# Nanobody substitutions at the surface of a Phytoplasma integrase domain protein

The binder covered a surface of mixed character on an integrase catalytic domain-containing protein from Phytoplasma. An acidic loop and a glutamate-rich helix lay under the nanobody's CDR1 and CDR3, while a stretch near the target's N-terminus offered polar and hydrophobic side chains to CDR2 and the framework.

Target sequence: MQYYTEEMILNRQFLNLAKNMKATRPHQILCGGITEVYYQDKVLYVSVVLDTYSRKILAYYVSDYEGAPLIIDTIDKLNVFENDCIFHSYLKFPYYKLDVEEILETKNLIQSFEDRQGIQKGKSSPCTYLTSFFSSFKCECIYYGIPNPRTISKKVMIEAICKYMSYYNLERMHSSLNYATPDAFEKNILKS

Starting nanobody: QVQLQESGGGLVQAGSSLRLACAATGSDFEKRRNGWYRQAPGKQRGMVAIILSDGQTFYADSVKGRFTISRDNAKNTVYLQMNSLKPEDTATYYCHANERDLSSGSLTVYRYWGQGTQVTVSS

A model of the two together, with the target as the first chain:
Amino acid sequence: MQYYTEEMILNRQFLNLAKNMKATRPHQILCGGITEVYYQDKVLYVSVVLDTYSRKILAYYVSDYEGAPLIIDTIDKLNVFENDCIFHSYLKFPYYKLDVEEILETKNLIQSFEDRQGIQKGKSSPCTYLTSFFSSFKCECIYYGIPNPRTISKKVMIEAICKYMSYYNLERMHSSLNYATPDAFEKNILKS
Amino acid sequence: QVQLQESGGGLVQAGSSLRLACAATGSDFEKRRNGWYRQAPGKQRGMVAIILSDGQTFYADSVKGRFTISRDNAKNTVYLQMNSLKPEDTATYYCHANERDLSSGSLTVYRYWGQGTQVTVSS
């Protein structure tokens, strides 16, 4: 189902803690998302956690399963954050599951959801950082990086995704970061 | 070990006010993130109001403007001031705390829940 039901909205309150906020340091506002990658007649799910300040991918997981287990396996890769840290996502499966809320709490993450109507015109949102990442990922890793998607093995596809994540954090320069890589940008801020 | 004790619930008429209190035991109260959650029969527990360790506050849209969360570090107590109560606010209200252990050199997060206090708003 593309959308959550009205019953879910009425039965449990979900908050947008990132409304009208912009991160001013690393590890303050994170965004989570899942994208699908197709190979042969099959699908892989790529779950990521992106720091909206540095644009760094702090954690990712690639699996052939979805649901709360995929998010749990992703969040497990994070260290516990010293300060309260907002974890923002769209209000959709599987992020609204209670198991996800529980694992986030163990990392000192506070769950936040984008408004039901989506991003309003002229408003900023942490989700736009993730949309930008997925666009670059699909273009650079998948469209230009995988010449044979109908014959590539699962193992080779996962290896390509993992190599892209490393390249993105350590080698890909961003004009919005004054032409630093996400990793270098984060390290310079945390060092000062 | 932290223990949370809620108080201040009751039966009131619509339009009334109530003030919930959540008394906490333990050190480092100001390092905690605190919240109030509520659960009506047949529904899942939902977030009502949060106060972060740095004092920032957030509210569910359904209570914004009517409810205020606050913290008194001297009394180790978190409050929820509930004004202009509606029948839809009827629920068991739970206090929540998220505490970080900094004493061991490793960062561990502990989570605590109170036993709950009933708020019933009649029309």
């Amino acid at each position: 189902m593309q959308y959550y039901t009205e019953e879910m909205i009425l039965n449990r309150q979900f908050l947008n803690l990132a409304k009208n906020m912009k991160a001013t340091r690393p590890h303050q506002i994170l965004c989570g998302g899942i994208t699908e990658v197709y190979y042969q007649d099959k699908v892989l799910y790529v779950s990521v956690v992106l720091d909206t300040y540095s644009r760094k991918i702090l954690a990712y997981y690639v699996s052939d399963y979805e649901g709360a287990p995929l998010i749990i396996d992703t969040i497990d890769k994070l260290n516990v954050f010293e300060n309260d840290c907002i974890f923002h996502s769209y209000l959709k499966f599987p992020y609204y599951k209670l198991d996800v809320e529980e694992i986030l709490e163990t990392k000192n993450l506070i769950q936040s959801f984008e408004d039901r109507q989506g991003i309003q015109k002229g408003k900023s949102s942490p989700c736009t950082y993730l949309t930008s990442f997925f666009s670059s990922f699909k273009c650079e890793c998948i469209y230009y990086g995988i010449p044979n998607p109908r014959t590539i093995s699962k193992k080779v596809m996962i290896e390509a995704i993992c190599k892209y994540m490393s390249y993105y954090n350590l080698e890909r320069m961003h004009s919005s970061l004054n032409y630093a890589t996400p990793d270098a940008f984060e390290k310079n801020i945390l060092k000062s | 070990q932290v223990q949370l004790q809620e108080s201040g619930g009751g039966l009131v008429q619509a339009g009334s006010s109530l003030r919930l209190a959540c008394a906490a035991t333990g050190s480092d109260f100001e390092k905690r993130r605190n919240g109030w959650y509520r659960q009506a029969p047949g529904k899942q527990r939902g977030m009502v109001a949060i106060i972060l360790s740095d004092g920032q506050t957030f509210y569910a849209d359904s209570v914004k403007g009517r409810f205020t969360i606050s913290r008194d570090n001297a009394k180790n107590t978190v409050y929820l001031q509930m004004n202009s109560l509606k029948p839809e606010d009827t629920a068991t209200y739970y206090c929540h705390a998220n505490e970080r252990d900094l004493s061991s050199g490793s960062l561990t997060v502990y989570r605590y829940w109170g036993q709950g206090t009933q708020v019933t708003v009649s029309s």

All structures and outcomes described here were computed, and none was measured. Residues are numbered sequentially along each chain, not by an antibody scheme. Every substitution was in the binder, and each mutant was compared with the parent, the best design up to that point.

## CDR1, CDR2 and their neighbors

L52D replaced a CDR2 leucine that packed against target D84 and I110. The mutant was predicted to bind much worse, and the model could not place it reliably. A carboxylate beside target D84 would probably be repelled, besides giving up the nonpolar contact.

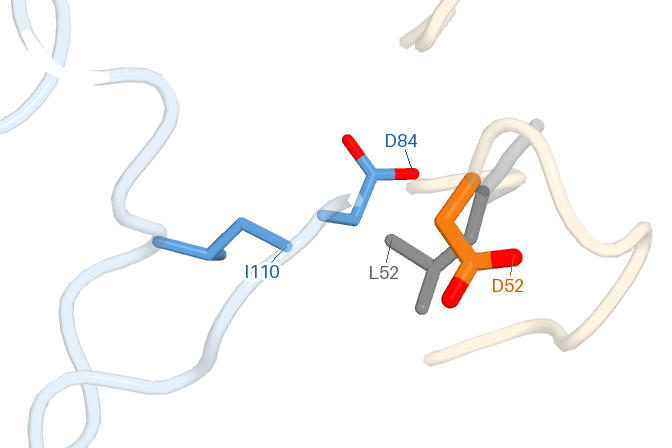
L52D laid onto the parent's pose near target D84 and I110, with the old side chain gray, the new one orange and target residues blue. Here and below, any dashes link polar atoms that lie close in one sampled model; some don't hold up in repeat predictions, and the text doesn't count them.

S53L/L107H changed a CDR2 serine that hydrogen-bonded to target D84, partly through the backbone, and a CDR3 leucine resting on target V80 and E82. The modelled interaction got weaker, and no dependable pose emerged. Crowding at 53 or added polarity at 107 could have been responsible.

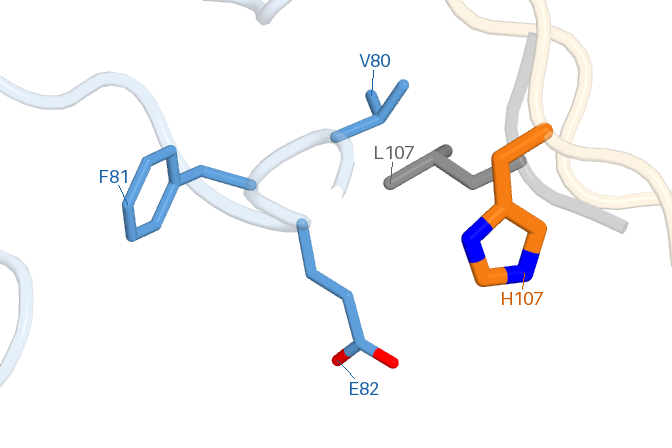
L107H beside target V80, F81 and E82.

In CDR1, R33 formed salt bridges with target D84 and E105 and packed against D84 and I110. With R33L, predicted binding fell sharply and the binder's position became uncertain. Leucine is shorter and uncharged, so it presumably could not link the acidic loop to the helix.

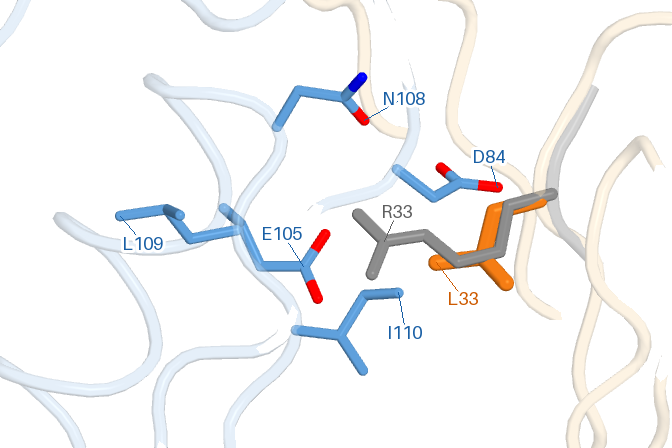
R33L laid onto the parent's pose among target D84, E105 and I110.

F58Q/Y59R altered adjacent CDR2 residues: F58 lay against target L17 and M21, whereas Y59 only grazed target L15. This mutant was predicted to bind far worse and lacked a reliable pose. Losing an aromatic ring from a hydrophobic patch was a plausible cause, although Y59R may have contributed.

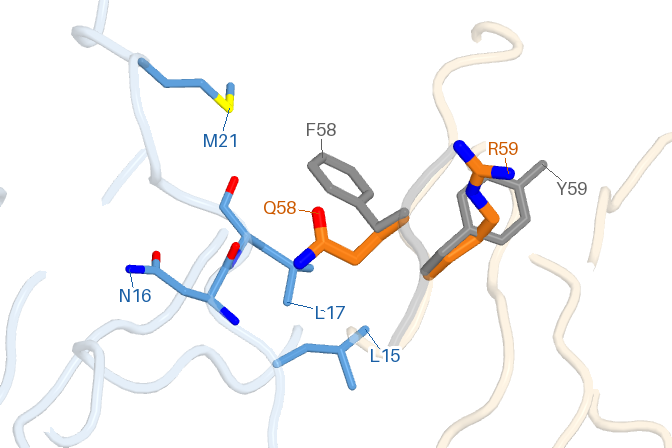
F58Q/Y59R laid onto the parent's pose near target L15, L17 and M21.

## CDR contacts around target D84 and N108

S53V/V109A replaced the serine bonded to target D84 and a CDR3 valine that touched target T106 and N108. The modelled interaction got much stronger, and this mutant became the parent. V53 kept only the backbone hydrogen bond to D84, and A109 touched only N108. Elsewhere, binder R111 gained packing and a salt bridge with target E101, binder K43 hydrogen-bonded to target N11, and binder L52 lost contact with target I110. The smaller alanine may have let CDR3 settle against the helix, but neither substitution was tested alone.

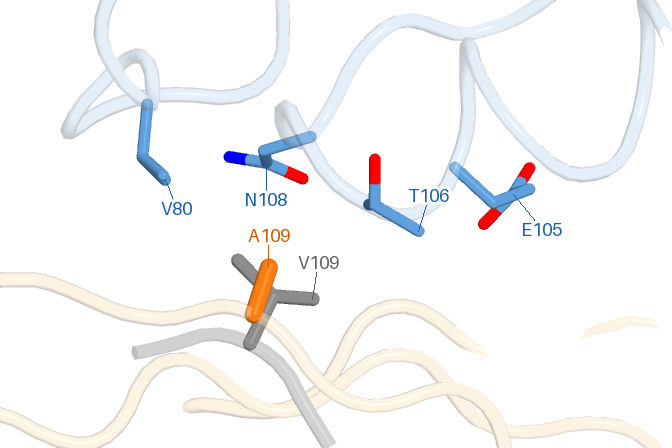
V109A near target E105, T106 and N108.

R33Y/F58L changed the arginine bridging target D84 and E105, now also hydrogen-bonded to target N108, and the phenylalanine on target L17 and M21. Predicted binding was far worse, with no trustworthy pose. Tyrosine lacks the positive charge and leucine offers less surface than phenylalanine, so either could have mattered.

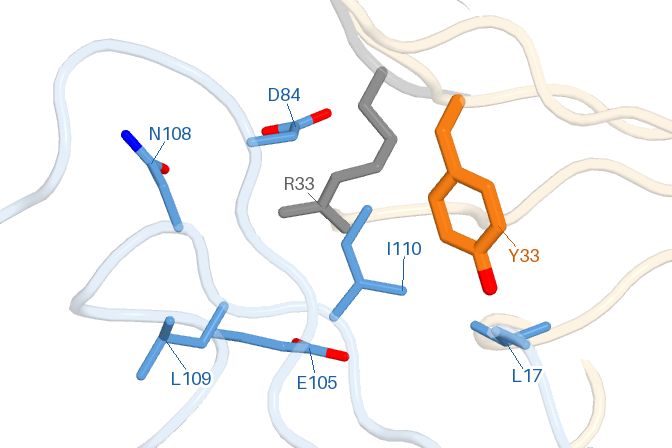
R33Y among target D84, E105, N108 and I110.

F58D/R100L paired another change over target L17 and M21 with replacement of CDR3 R100, which hydrogen-bonded to the backbone of target E82 and packed against target N108. The modelled interaction weakened greatly, and the pose was unresolved. A charge facing a hydrophobic patch and the loss of a hydrogen-bond donor were both likely costs.

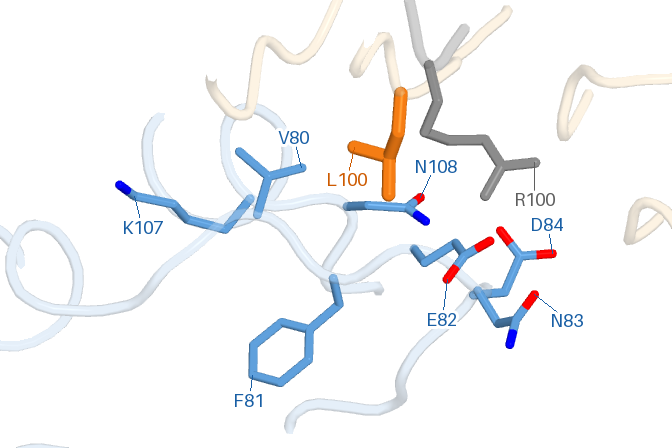
R100L laid onto the parent's pose near target E82, D84 and N108.

V53L/R100W enlarged the valine whose backbone bonded to target D84, along with the arginine contacting target E82 and N108. The mutant was predicted to bind much worse and could not be positioned with confidence. The added bulk, the lost charge or both may have disrupted the fit against the acidic loop.

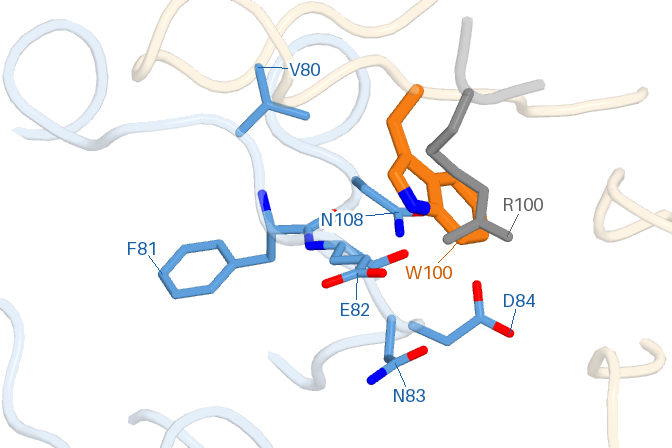
R100W laid onto the parent's pose near target E82, D84 and N108.

V53Y/L107W put aromatic rings at the backbone contact with target D84 and in place of the leucine on target V80 and E82. The modelled interaction became far weaker, leaving no credible pose. One or both sites may have lacked room for a ring.

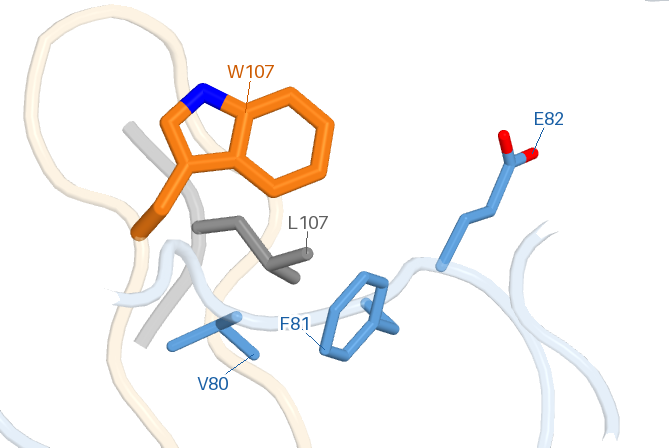
L107W beside target V80, F81 and E82.

## CDR3 and the margins of CDR2

L107I exchanged the leucine on target V80 and E82 for its isomer. This mutant was predicted to bind better and became the parent. I107 touched the same residues, while framework hydrogen bonds from binder K43 to target N11 and binder R45 to target R12 disappeared. The contacts did not explain the gain, though β-branching might have steadied the loop.

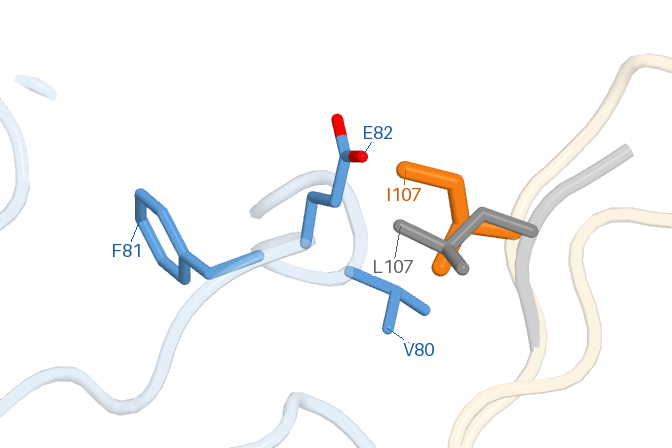
L107I beside target V80, F81 and E82.

R111K replaced a CDR3 arginine that packed against target E101 and E105 and formed salt bridges with target E101 and E102. The modelled interaction got much weaker. K111 retained only the bridge to E102. Charge alone was apparently insufficient, as arginine's longer reach and broad guanidinium group can engage neighboring glutamates together.

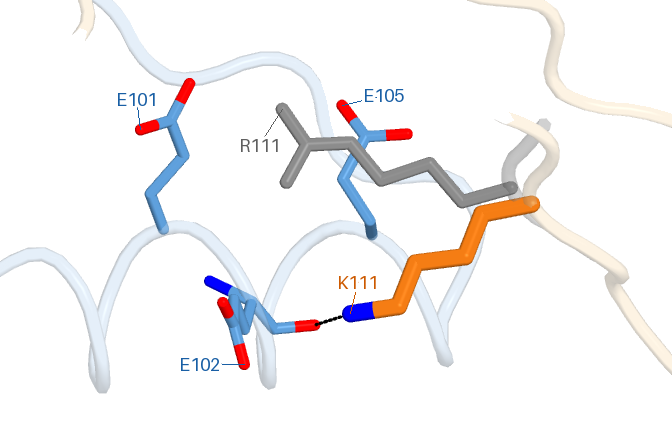
R111K facing target E101, E102 and E105.

L52H/R100H changed the leucine on target D84 and the arginine that by then bonded to target D84, N108 and the E82 backbone. Predicted binding dropped steeply, and no pose was reliable. Histidine, short and mostly neutral, probably could not reproduce the arginine's network, though the effect of L52H was not separated.

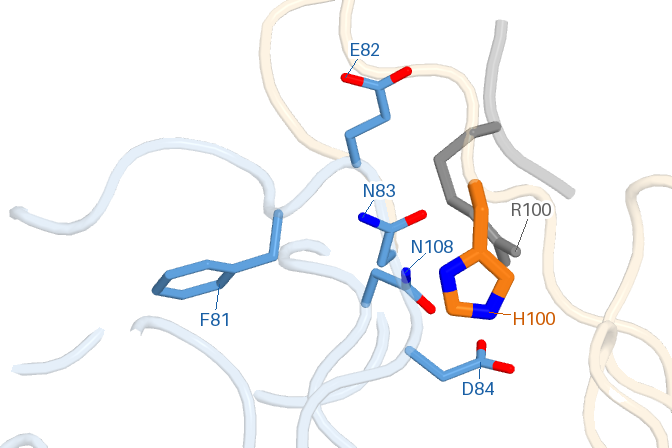
R100H laid onto the parent's pose near target E82, D84 and N108.

Y59D replaced the tyrosine that brushed target L15. Predicted binding was essentially unchanged, and the parent was retained. D59 made similarly marginal contact, suggesting that this side chain contributed little.

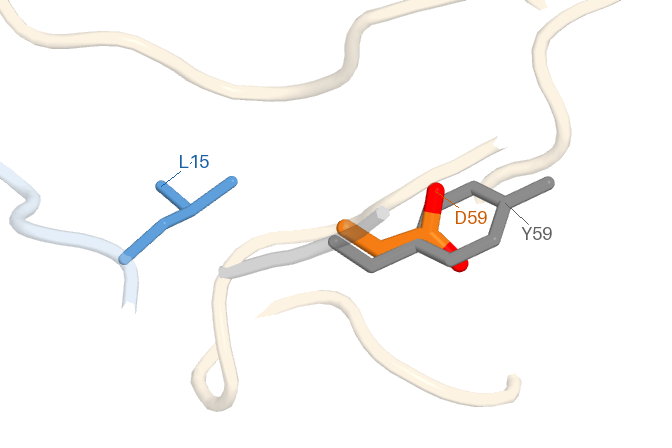
Y59D near target L15.

Q56R/R100K altered a CDR2 glutamine in faint contact with target M21 and the arginine held by target E82, D84 and N108. The mutant was predicted to bind far worse. R56 remained peripheral. K100 kept the E82 backbone bond and packed against E82 and N108, but lost the D84 salt bridge and the N108 hydrogen bond. Binder R111 also stopped packing against target E101. New contacts from binder H96 to target E105 and binder A109 to target T106 evidently did not compensate. R100K was the likelier cause, although it was not isolated.

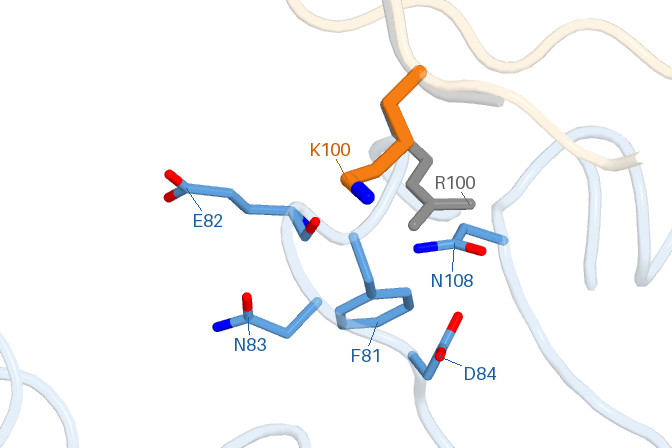
R100K near target E82, D84 and N108.

## The acidic loop and its surroundings

Y59D/L102K combined the substitution near target L15 with replacement of a CDR3 leucine resting on target E82. The modelled interaction got stronger, and both substitutions were carried forward. K102 kept the packing and added a salt bridge to E82, while D59 stayed marginal. Binder R45 regained its backbone bond to target R12, and binder A109 touched target T106. Because Y59D alone had been neutral in the same parent, the lysine probably supplied the gain.

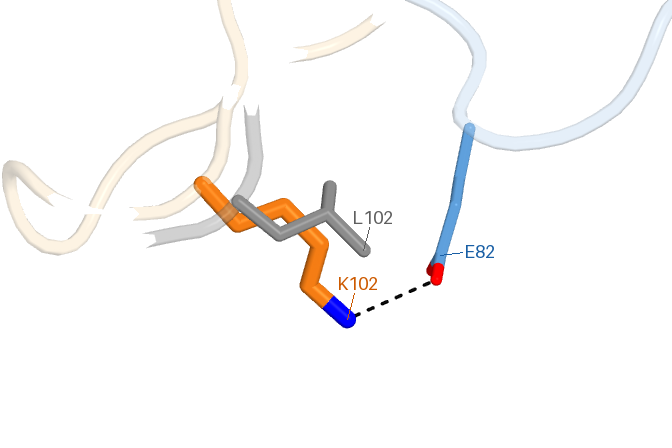
L102K beside target E82.

K102Y/I107L changed that salt-bridging lysine and the isoleucine on target V80 and E82. This mutant was predicted to bind worse. Y102 offered E82 only a hydrogen bond, L107 kept the same partners, and binder H96 gained a hydrogen bond to target E105. Both the lost charge pair and the return to leucine may have counted.

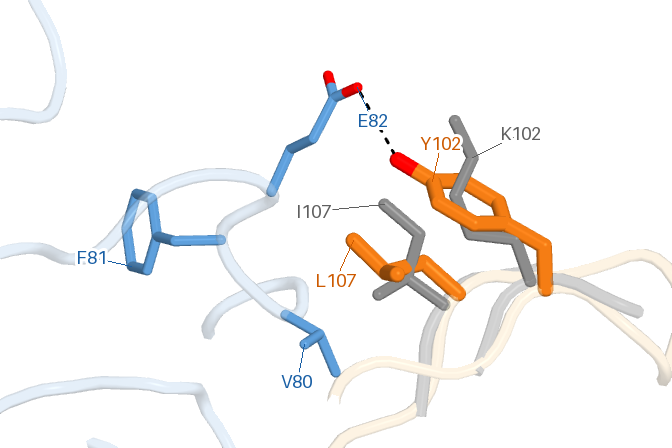
K102Y/I107L beside target V80, F81 and E82.

R33K/S106T replaced the arginine contacting target D84, E105, N108 and I110, and a CDR3 serine with no persistent target contact. The modelled interaction got far weaker, and the binder could not be placed with any certainty. Lysine probably could not span the arginine's partners, although an effect of S106T on loop shape was not excluded.

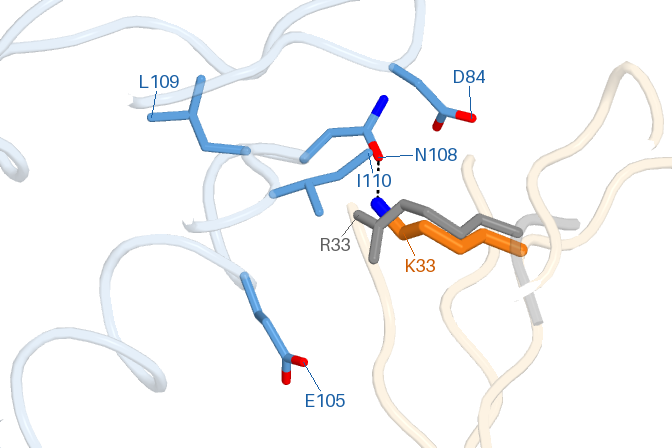
R33K among target D84, E105, N108 and I110.

## What the target wants from a binder

The best design carried S53V/Y59D/L102K/L107I/V109A. It was predicted to bind far better than the starting nanobody, with a confidently modelled interface.

Best design: QVQLQESGGGLVQAGSSLRLACAATGSDFEKRRNGWYRQAPGKQRGMVAIILVDGQTFDADSVKGRFTISRDNAKNTVYLQMNSLKPEDTATYYCHANERDKSSGSITAYRYWGQGTQVTVSS

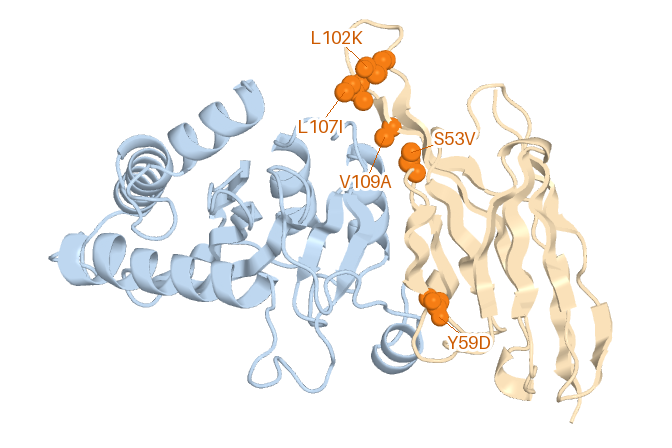
The whole final complex, with the target pale blue, the binder pale orange and side chains differing from the start as orange spheres.

The predictions favored positive side chains facing the target's acidic residues: binder R33 between D84 and E105, R100 at the E82 backbone, D84 and N108, R111 along the helix at E101 and E105, and K102 against E82. They also favored nonpolar packing by binder L52 on target D84, F58 on target L17 and M21, and I107 on target V80 and E82. The compact V53 and A109 were favored as a pair, and position 59 tolerated aspartate.

The predictions argued against an acid beside target D84 and against replacing binder R33, R100 or R111, even with lysine. Mutants that lost F58 or carried larger side chains at binder positions 53 or 107 also fared worse. Those cautions, like the evidence for R100, rested on paired substitutions and were therefore less certain.